Editing a nanobody against a SWIM-type domain-containing protein

The target is a SWIM-type domain-containing protein from a Candidatus Verstraetearchaeota archaeon, possibly just one domain of it: MRDYSENVEVLLKVREELERAGDLKAKVKELERRFGTRIIKGYEAAIEGCVKKYKFMPSGRVVWIVVGKEREYLVYPLTYCHCEDFYLNVVIRGKVEGCYHIFAQMIADILKKYDEVVADDGSFFKFIKEWKKVIV

The starting nanobody, numbered sequentially along its chain, is: QVKLQESGGGLVQPGESLTLSCAVSVRISDFNSMGWYRQAPGKQREMVASIFRNGNTNYLDSVKGRFTVSRDNTKNTVKLQMNSLKPEDTAIYYCNAAELKGYSAPQYWGQGTQVTVSS

Here is the predicted structure of the unmutated complex.
């Protein structure tokens, strides 16, 4: 079974490469050789406005959601996504380091191309409860 | 249809005050959060002040102590009192409201009002 710290190190390096790139789109195309279409789909989702950032105050807690074709997915930056691709291909099979939702959140955060919603900490549990109704 | 309309922007000198007002076409008590964002030319839009359903507020660090957000549920208005204005506060100010219901947290935006603080 793959060590999650190794995945995080790989994805962190990818993030650093994307942050330093003078042409992010060209760097994404270069990285396709390593990450396949997942990083391309991630870039496209970020550009198309599929990434949402929920910031809860005053705690500063952040929840990242990536809107997919059929549902929304909770993404923990660099580490986890609630999608089937992440479960099967990252966790179980160990074939890839992340799903396209991981790359979408990463790229959207770098480009600051996301919808941000600010909410109070007291609304957090209501938000998560409603989110679980849609996701599960 | 939810409509937000800002007013009160203008040109002022450093150290002066302005009050922005946002009129909302529906009952504002239904929103989880309301507040103000601003965007200067060539900059990303940033949250300036938020007021939540429970009355709690949150402010961008650079405006704390100078700006005060408030709402009037009876008049369906949200206001931003801006004191001790600085040239760095120059931006278009947008009124914002969010419902935070279900997985779709709809947001609503006003058209913006220009605030210019002379340098």
């Amino acid at each position: 079974m793959r060590d999650y710290s190794e995945n995080v190190e790989v994805l962190l390096k990818v993030r650093e490469e994307l942050e330093r790139a003078g042409d992010l789109k060209a760097k994404v195309k270069e990285l396709e050789r390593r990450f396949g279409t997942r990083i391309i789909k991630g870039y496209e989702a970020a550009i198309e406005g599929c990434v949402k950032k929920y910031k809860f105050m005053p705690s500063g807690r952040v929840v990242w959601i990536v809107v997919g074709k059929e549902r929304e997915y909770l993404v923990y930056p660099l580490t986890y996504c609630h999608c089937e691709d992440f479960y099967l291909n990252v966790v179980i099979r160990g074939k890839v380091e992340g799903c396209y939702h991981i790359f979408a959140q990463m790229i959207a955060d770098i480009l600051k191309k996301y919808d941000e919603v600010v909410a109070d900490d007291g609304s957090f549990f209501k938000f998560i409860k409603e989110w679980k109704k849609v996701i599960v | 249809q939810v409509k937000l309309q800002e007013s009160g922007g203008g040109l002022v000198q450093p150290g002066e005050s302005l009050t922005l007002s946002c009129a909302v076409s529906v009952r504002i008590s239904d929103f989880n959060s309301m507040g103000w964002y601003r965007q200067a030319p060539g900059k990303q839009r940033e949250m300036v002040a938020s007021i939540f359903r429970n009355g709690n507020t949150n402010y961008l660090d650079s405006v704390k102590g100078r700006f005060t957000v408030s709402r009037d549920n009876t008049k369906n208005t949200v206001k931003l009192q801006m004191n001790s204005l600085k040239p760095e506060d120059t931006a278009i100010y947008y009124c914002n409201a969010a419902e935070l219901k279900g997985y779709s947290a709809p947001q609503y935006w006003g058209q913006g009002t220009q605030v210019t603080v002379s340098s």

All structures and effects on binding here are a model's plausible guesses, and none has been measured.

The first trial is N32R+S33Y, and predicted binding goes down sharply. In the parent, the binder's CDR1 residues N32 and S33 hydrogen-bond to target D120 and the backbone of target V118, respectively. The variant has no reliable placement on the target. Both replacements are much larger, so crowding is plausible, but the pair cannot tell us which is responsible.

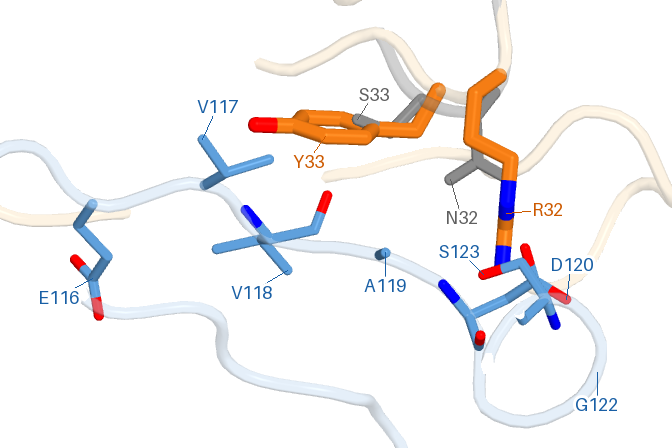
N32R+S33Y laid onto the parent's pose near target V118, A119 and D120, with old side chains gray, new ones orange and target residues blue. In every panel, a dashed line is a polar contact in that particular model; the discussion ignores those that don't recur across predictions.

The second trial is S104P, whose modelled grip is looser than the parent's. This CDR3 serine has no consistent contact with the target, so no lost side-chain interaction explains why the proline variant fails to dock convincingly. Proline restricts the backbone and removes its amide hydrogen, which may disturb the loop.

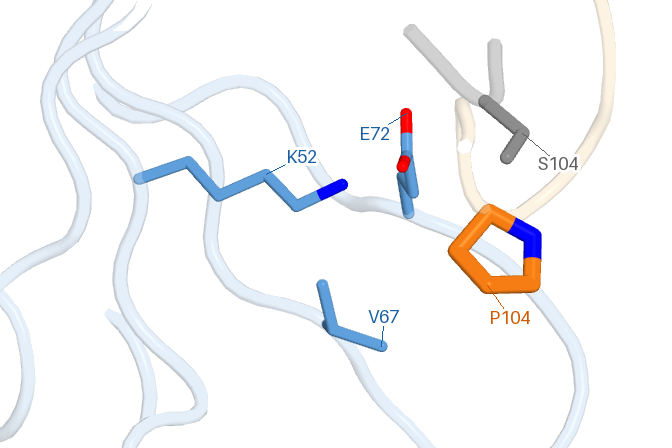
S104P with target K52, V67 and E72.

In the third trial, F52M, predicted recognition of the target is poorer than in the parent. The binder's F52, in CDR2, lies against target M57, V118, A119 and D120, whereas the methionine variant finds no dependable pose. Methionine is hydrophobic too, but a flat, rigid ring probably covers this strand surface better than a flexible chain.

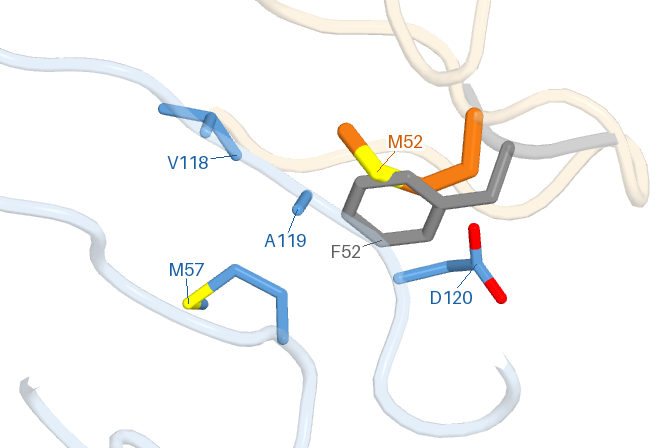
F52M with target M57, V118, A119 and D120.

For the fourth trial, Y103D, the model expects binding to fall steeply. The parent's Y103, in CDR3, rests on V134 of the target's helix, and with aspartate the docking becomes uncertain. The likely problem is a negative charge placed near the hydrophobic V134 and W131 and the acidic E72 of the target.

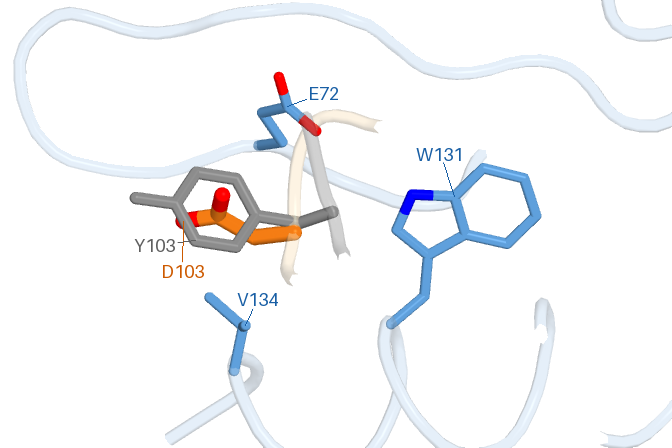
Y103D with target E72, W131 and V134.

The fifth trial is N32K, and predicted binding drops a long way. One might expect lysine to turn the binder's hydrogen bond with target D120 into a salt bridge, but no credible complex emerges. Together with the arginine variant, this suggests that a long, positive side chain suits the site poorly, perhaps for lack of room or because target K126 is nearby.

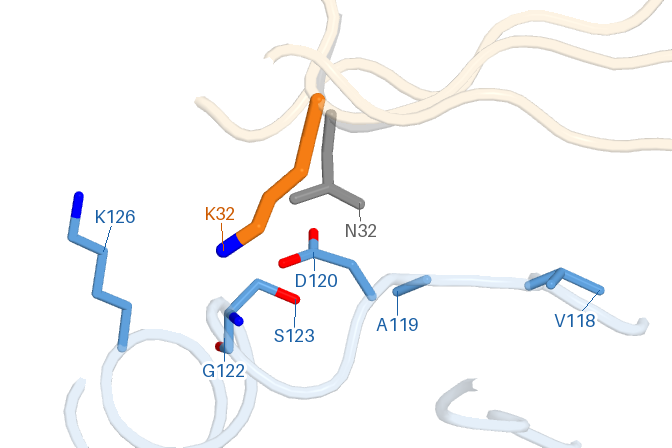
N32K laid onto the parent's pose near target D120, S123 and K126.

The sixth trial, S33T+S104D, has a much looser predicted grip than the parent. Threonine keeps the hydroxyl that the binder's S33 offers to the backbone of target V118, but adds a methyl group. Aspartate puts a charge at binder position 104, which had no lasting contact. The variant's position is unresolved, and either edit could be the cause.

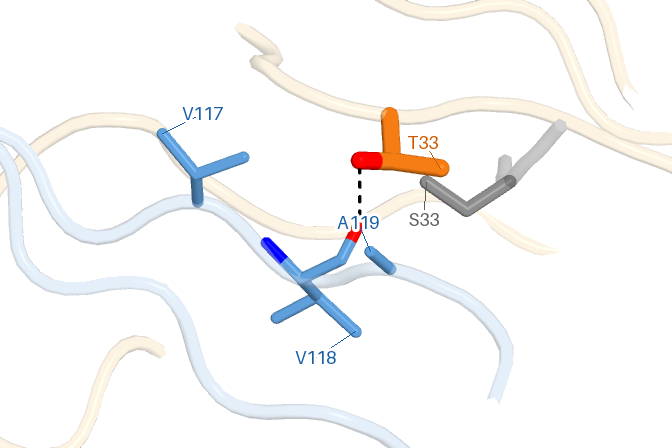
S33T with target V117, V118 and A119.

In the seventh trial, G102L+S104A, modelled recognition is poorer. The binder's G102 only grazes target F127 and E130, and S104 has no stable partner, so there is little direct contact to lose. Even so, the variant does not settle on the target. The CDR3 loop may need glycine's flexibility or serine's hydroxyl.

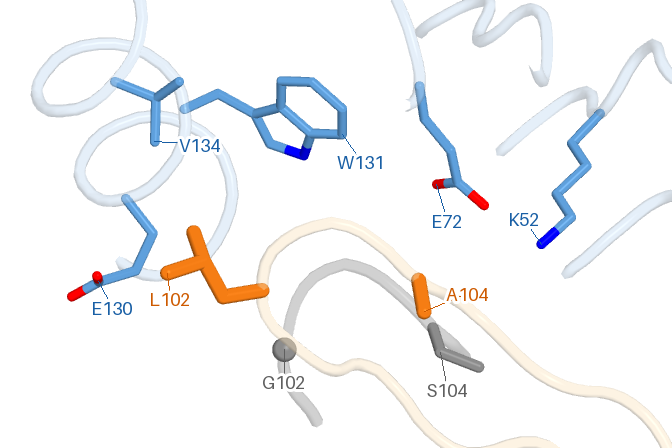
G102L+S104A with target K52, E72, E130, W131 and V134.

For the eighth trial, L100F, the model expects binding to rise substantially. The binder's L100, in CDR3, touches target Y54 and F127. Phenylalanine keeps those contacts and also reaches target F56, V117, A119 and S123. These residues form a largely hydrophobic, aromatic hollow between the strands and the helix, which the ring appears to fill more completely than leucine. L100F becomes the parent.

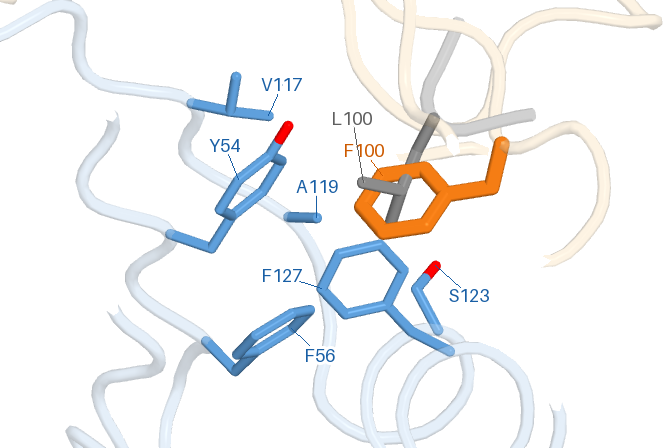
L100F with target Y54, F56, V117, A119, S123 and F127.

The ninth trial is F100L+Y103I, and predicted binding goes down. Back as leucine, binder position 100 again reaches only target Y54 and F127. The binder's Y103 had packed against target E130, W131 and V134, with a backbone hydrogen bond to W131. Isoleucine keeps the W131 and V134 packing, meets target E72, and bonds through its backbone to target Y54 instead. Binder A105 gains contact with target V117, while framework Y37 loses its bond to the backbone of target E116. Given the previous trial, losing the ring at position 100 could explain the decline without any harm from isoleucine.

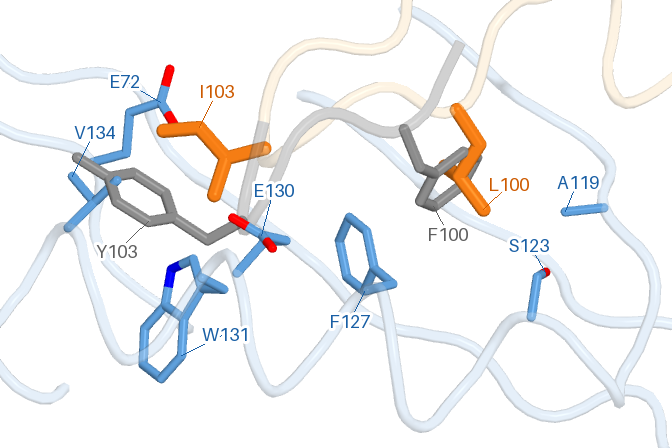
F100L+Y103I with target E72, A119, S123, F127, W131 and V134.

The tenth trial, S50D+N58G, has a far looser modelled grip. In the parent's CDR2, S50 brushes target V118 and N58 lies against target M57. The variant has no trustworthy pose. Putting a charge beside a valine and removing the side chain that covers a methionine could both be costly, and this trial does not separate them.

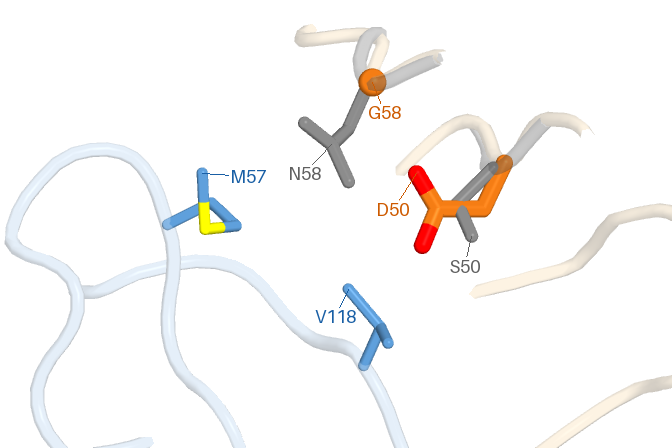
S50D+N58G laid onto the parent's pose near target M57 and V118.

In the eleventh trial, S50T+N54L, predicted recognition is poorer than in the parent, where binder S50 and N54 make glancing contact with target V118 and D120, respectively. Threonine has no regular partner, while leucine lies against K126, F127 and E130 of the target's helix. The nanobody docks differently, however, so these contacts belong to another, apparently less favorable arrangement and cannot simply be added to the old interface.

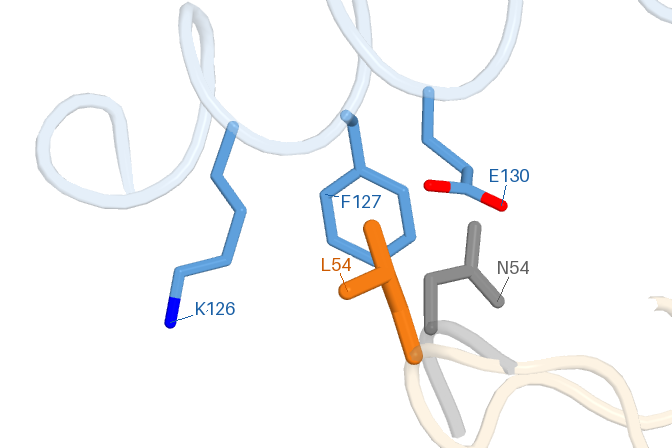
N54L with target K126, F127 and E130, the old binder laid onto the new pose.

For the twelfth trial, S33L+F100L, the model expects a large fall in binding. The binder's S33 bonds to the backbone of target V118 and touches target A119, and leucine has no hydroxyl to make that bond. The binder also gives up the F100 ring in the hollow, and no convincing pose remains. Reverting position 100 is already a large predicted loss on its own, so the cost of S33L is unclear.

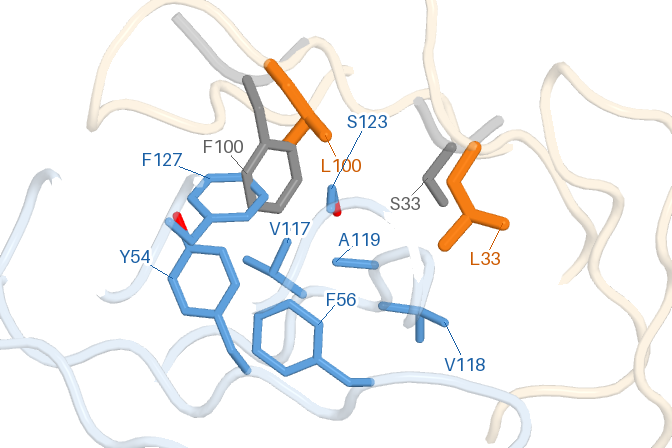
S33L+F100L with target Y54, F56, V117, V118, A119 and F127.

The thirteenth trial is A105F+Q107N, and predicted binding goes up. The binder's A105, in CDR3, touches only target Y54. Phenylalanine packs against target Y54, I65 and F127, and its backbone hydrogen-bonds to target K52, Y54 and E72. Binder N107 stays against target V117, as glutamine did. In the framework, Y37 moves its bond from the backbone of target E116 to that of V118, M47 meets target V118, and Q44 loses a bond to the backbone of target L111. Binder F52 also leaves target M57. Extra hydrophobic burial is an attractive explanation, though the edits arrive together. Both join F100 in the new parent.

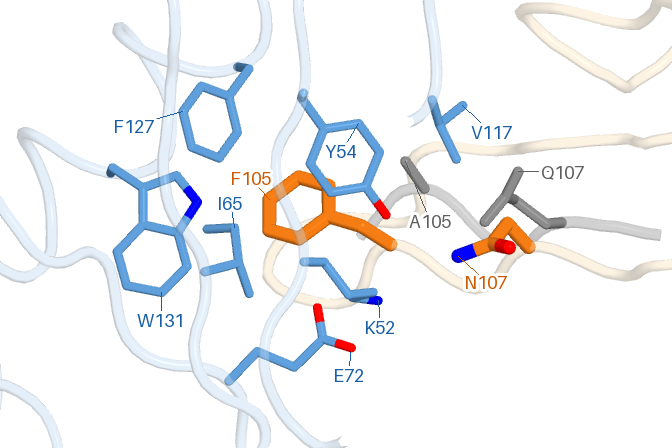
A105F+Q107N with target K52, Y54, I65, E72, V117 and F127.

The fourteenth trial, Y103P, has a tighter predicted grip than the parent. The binder's tyrosine rested on target V134, whereas proline only skims target E72 and V134, so local packing does not explain the gain. Elsewhere, binder Q44 and N54 gain hydrogen bonds to target Y114 and D120, respectively, and binder A98 meets target V117. Binder S33 loses contact with target A119, and F105 gives up its packing on target Y54 and its bond to E72. Proline may hold CDR3 in a shape that seats the whole nanobody better. It is carried forward.

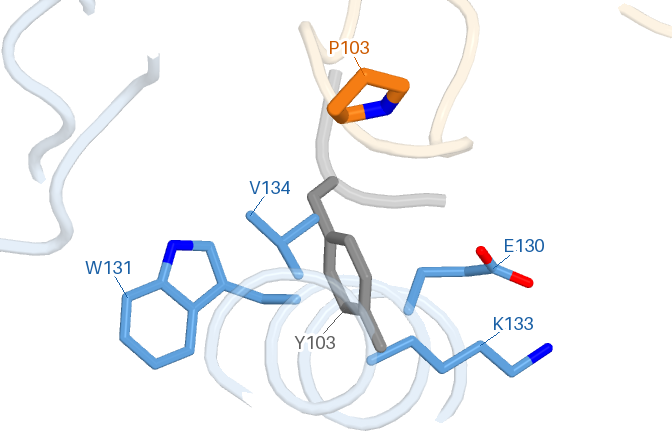
Y103P with target E130, W131, K133 and V134.

In the fifteenth trial, F105A, modelled recognition is far poorer. The parent's F105 now lies against target F127, E130, W131 and V134, with backbone bonds to target K52 and Y54. Alanine retains only the K52 bond. Binder P103 picks up contacts with target Y54 and W131, and F100 gains target V117 but loses Y54. The bonds from binder Y37 and Q44 to target V118 and Y114 also disappear. This single edit shows that the ring matters to the prediction in this parent, probably as an anchor on the helix, while the contribution of Q107N remains untested alone.

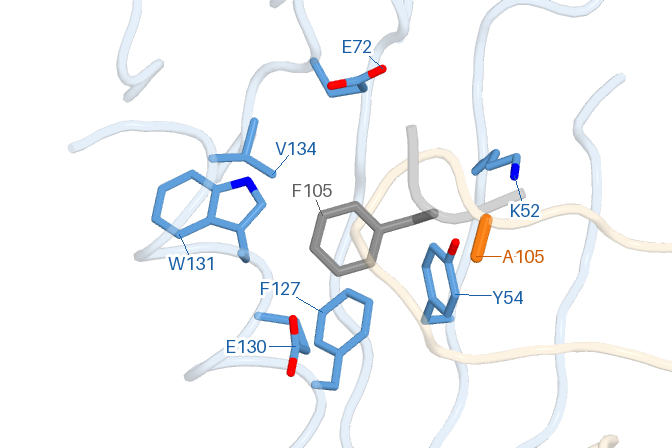
F105A with target K52, Y54, F127, E130, W131 and V134.

The best design overall carries L100F+Y103P+A105F+Q107N. It is predicted to bind far better than the starting nanobody, although its modelled interface is only moderately certain. Its sequence is: QVKLQESGGGLVQPGESLTLSCAVSVRISDFNSMGWYRQAPGKQREMVASIFRNGNTNYLDSVKGRFTVSRDNTKNTVKLQMNSLKPEDTAIYYCNAAEFKGPSFPNYWGQGTQVTVSS

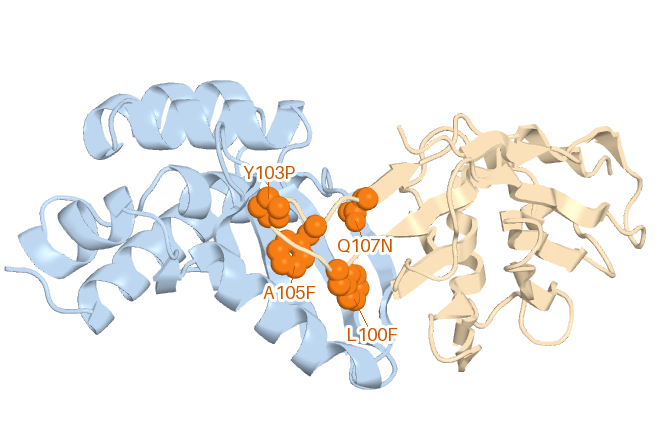
The whole final complex, with the target pale blue, the binder pale orange and the side chains that differ from the start as orange spheres.

The predictions favor two aromatic anchors in the binder's CDR3: F100 in the hollow lined by target Y54, F56, A119, S123 and F127, and F105 against the helix at target F127, W131 and V134. Between them, proline at binder position 103 does better than tyrosine once both anchors are present. The backbone at binder positions 104 and 105 supplies hydrogen bonds to target K52 and, from 105, Y54.

Along the target's strand from D115 to D120, the models favor polar partners and close packing. Binder S33 and Y37 bond to the V118 backbone, N54 to D120, and N107 and W109 to D115, while the F52 ring covers V118 through D120. The predictions argue against shrinking either anchor, a long positive side chain at binder position 32, methionine at 52, aspartate at 103 and proline at 104. Changes at binder positions 33, 50, 54, 58 and 102 fared poorly only in combinations, so the case for leaving those alone is more tentative.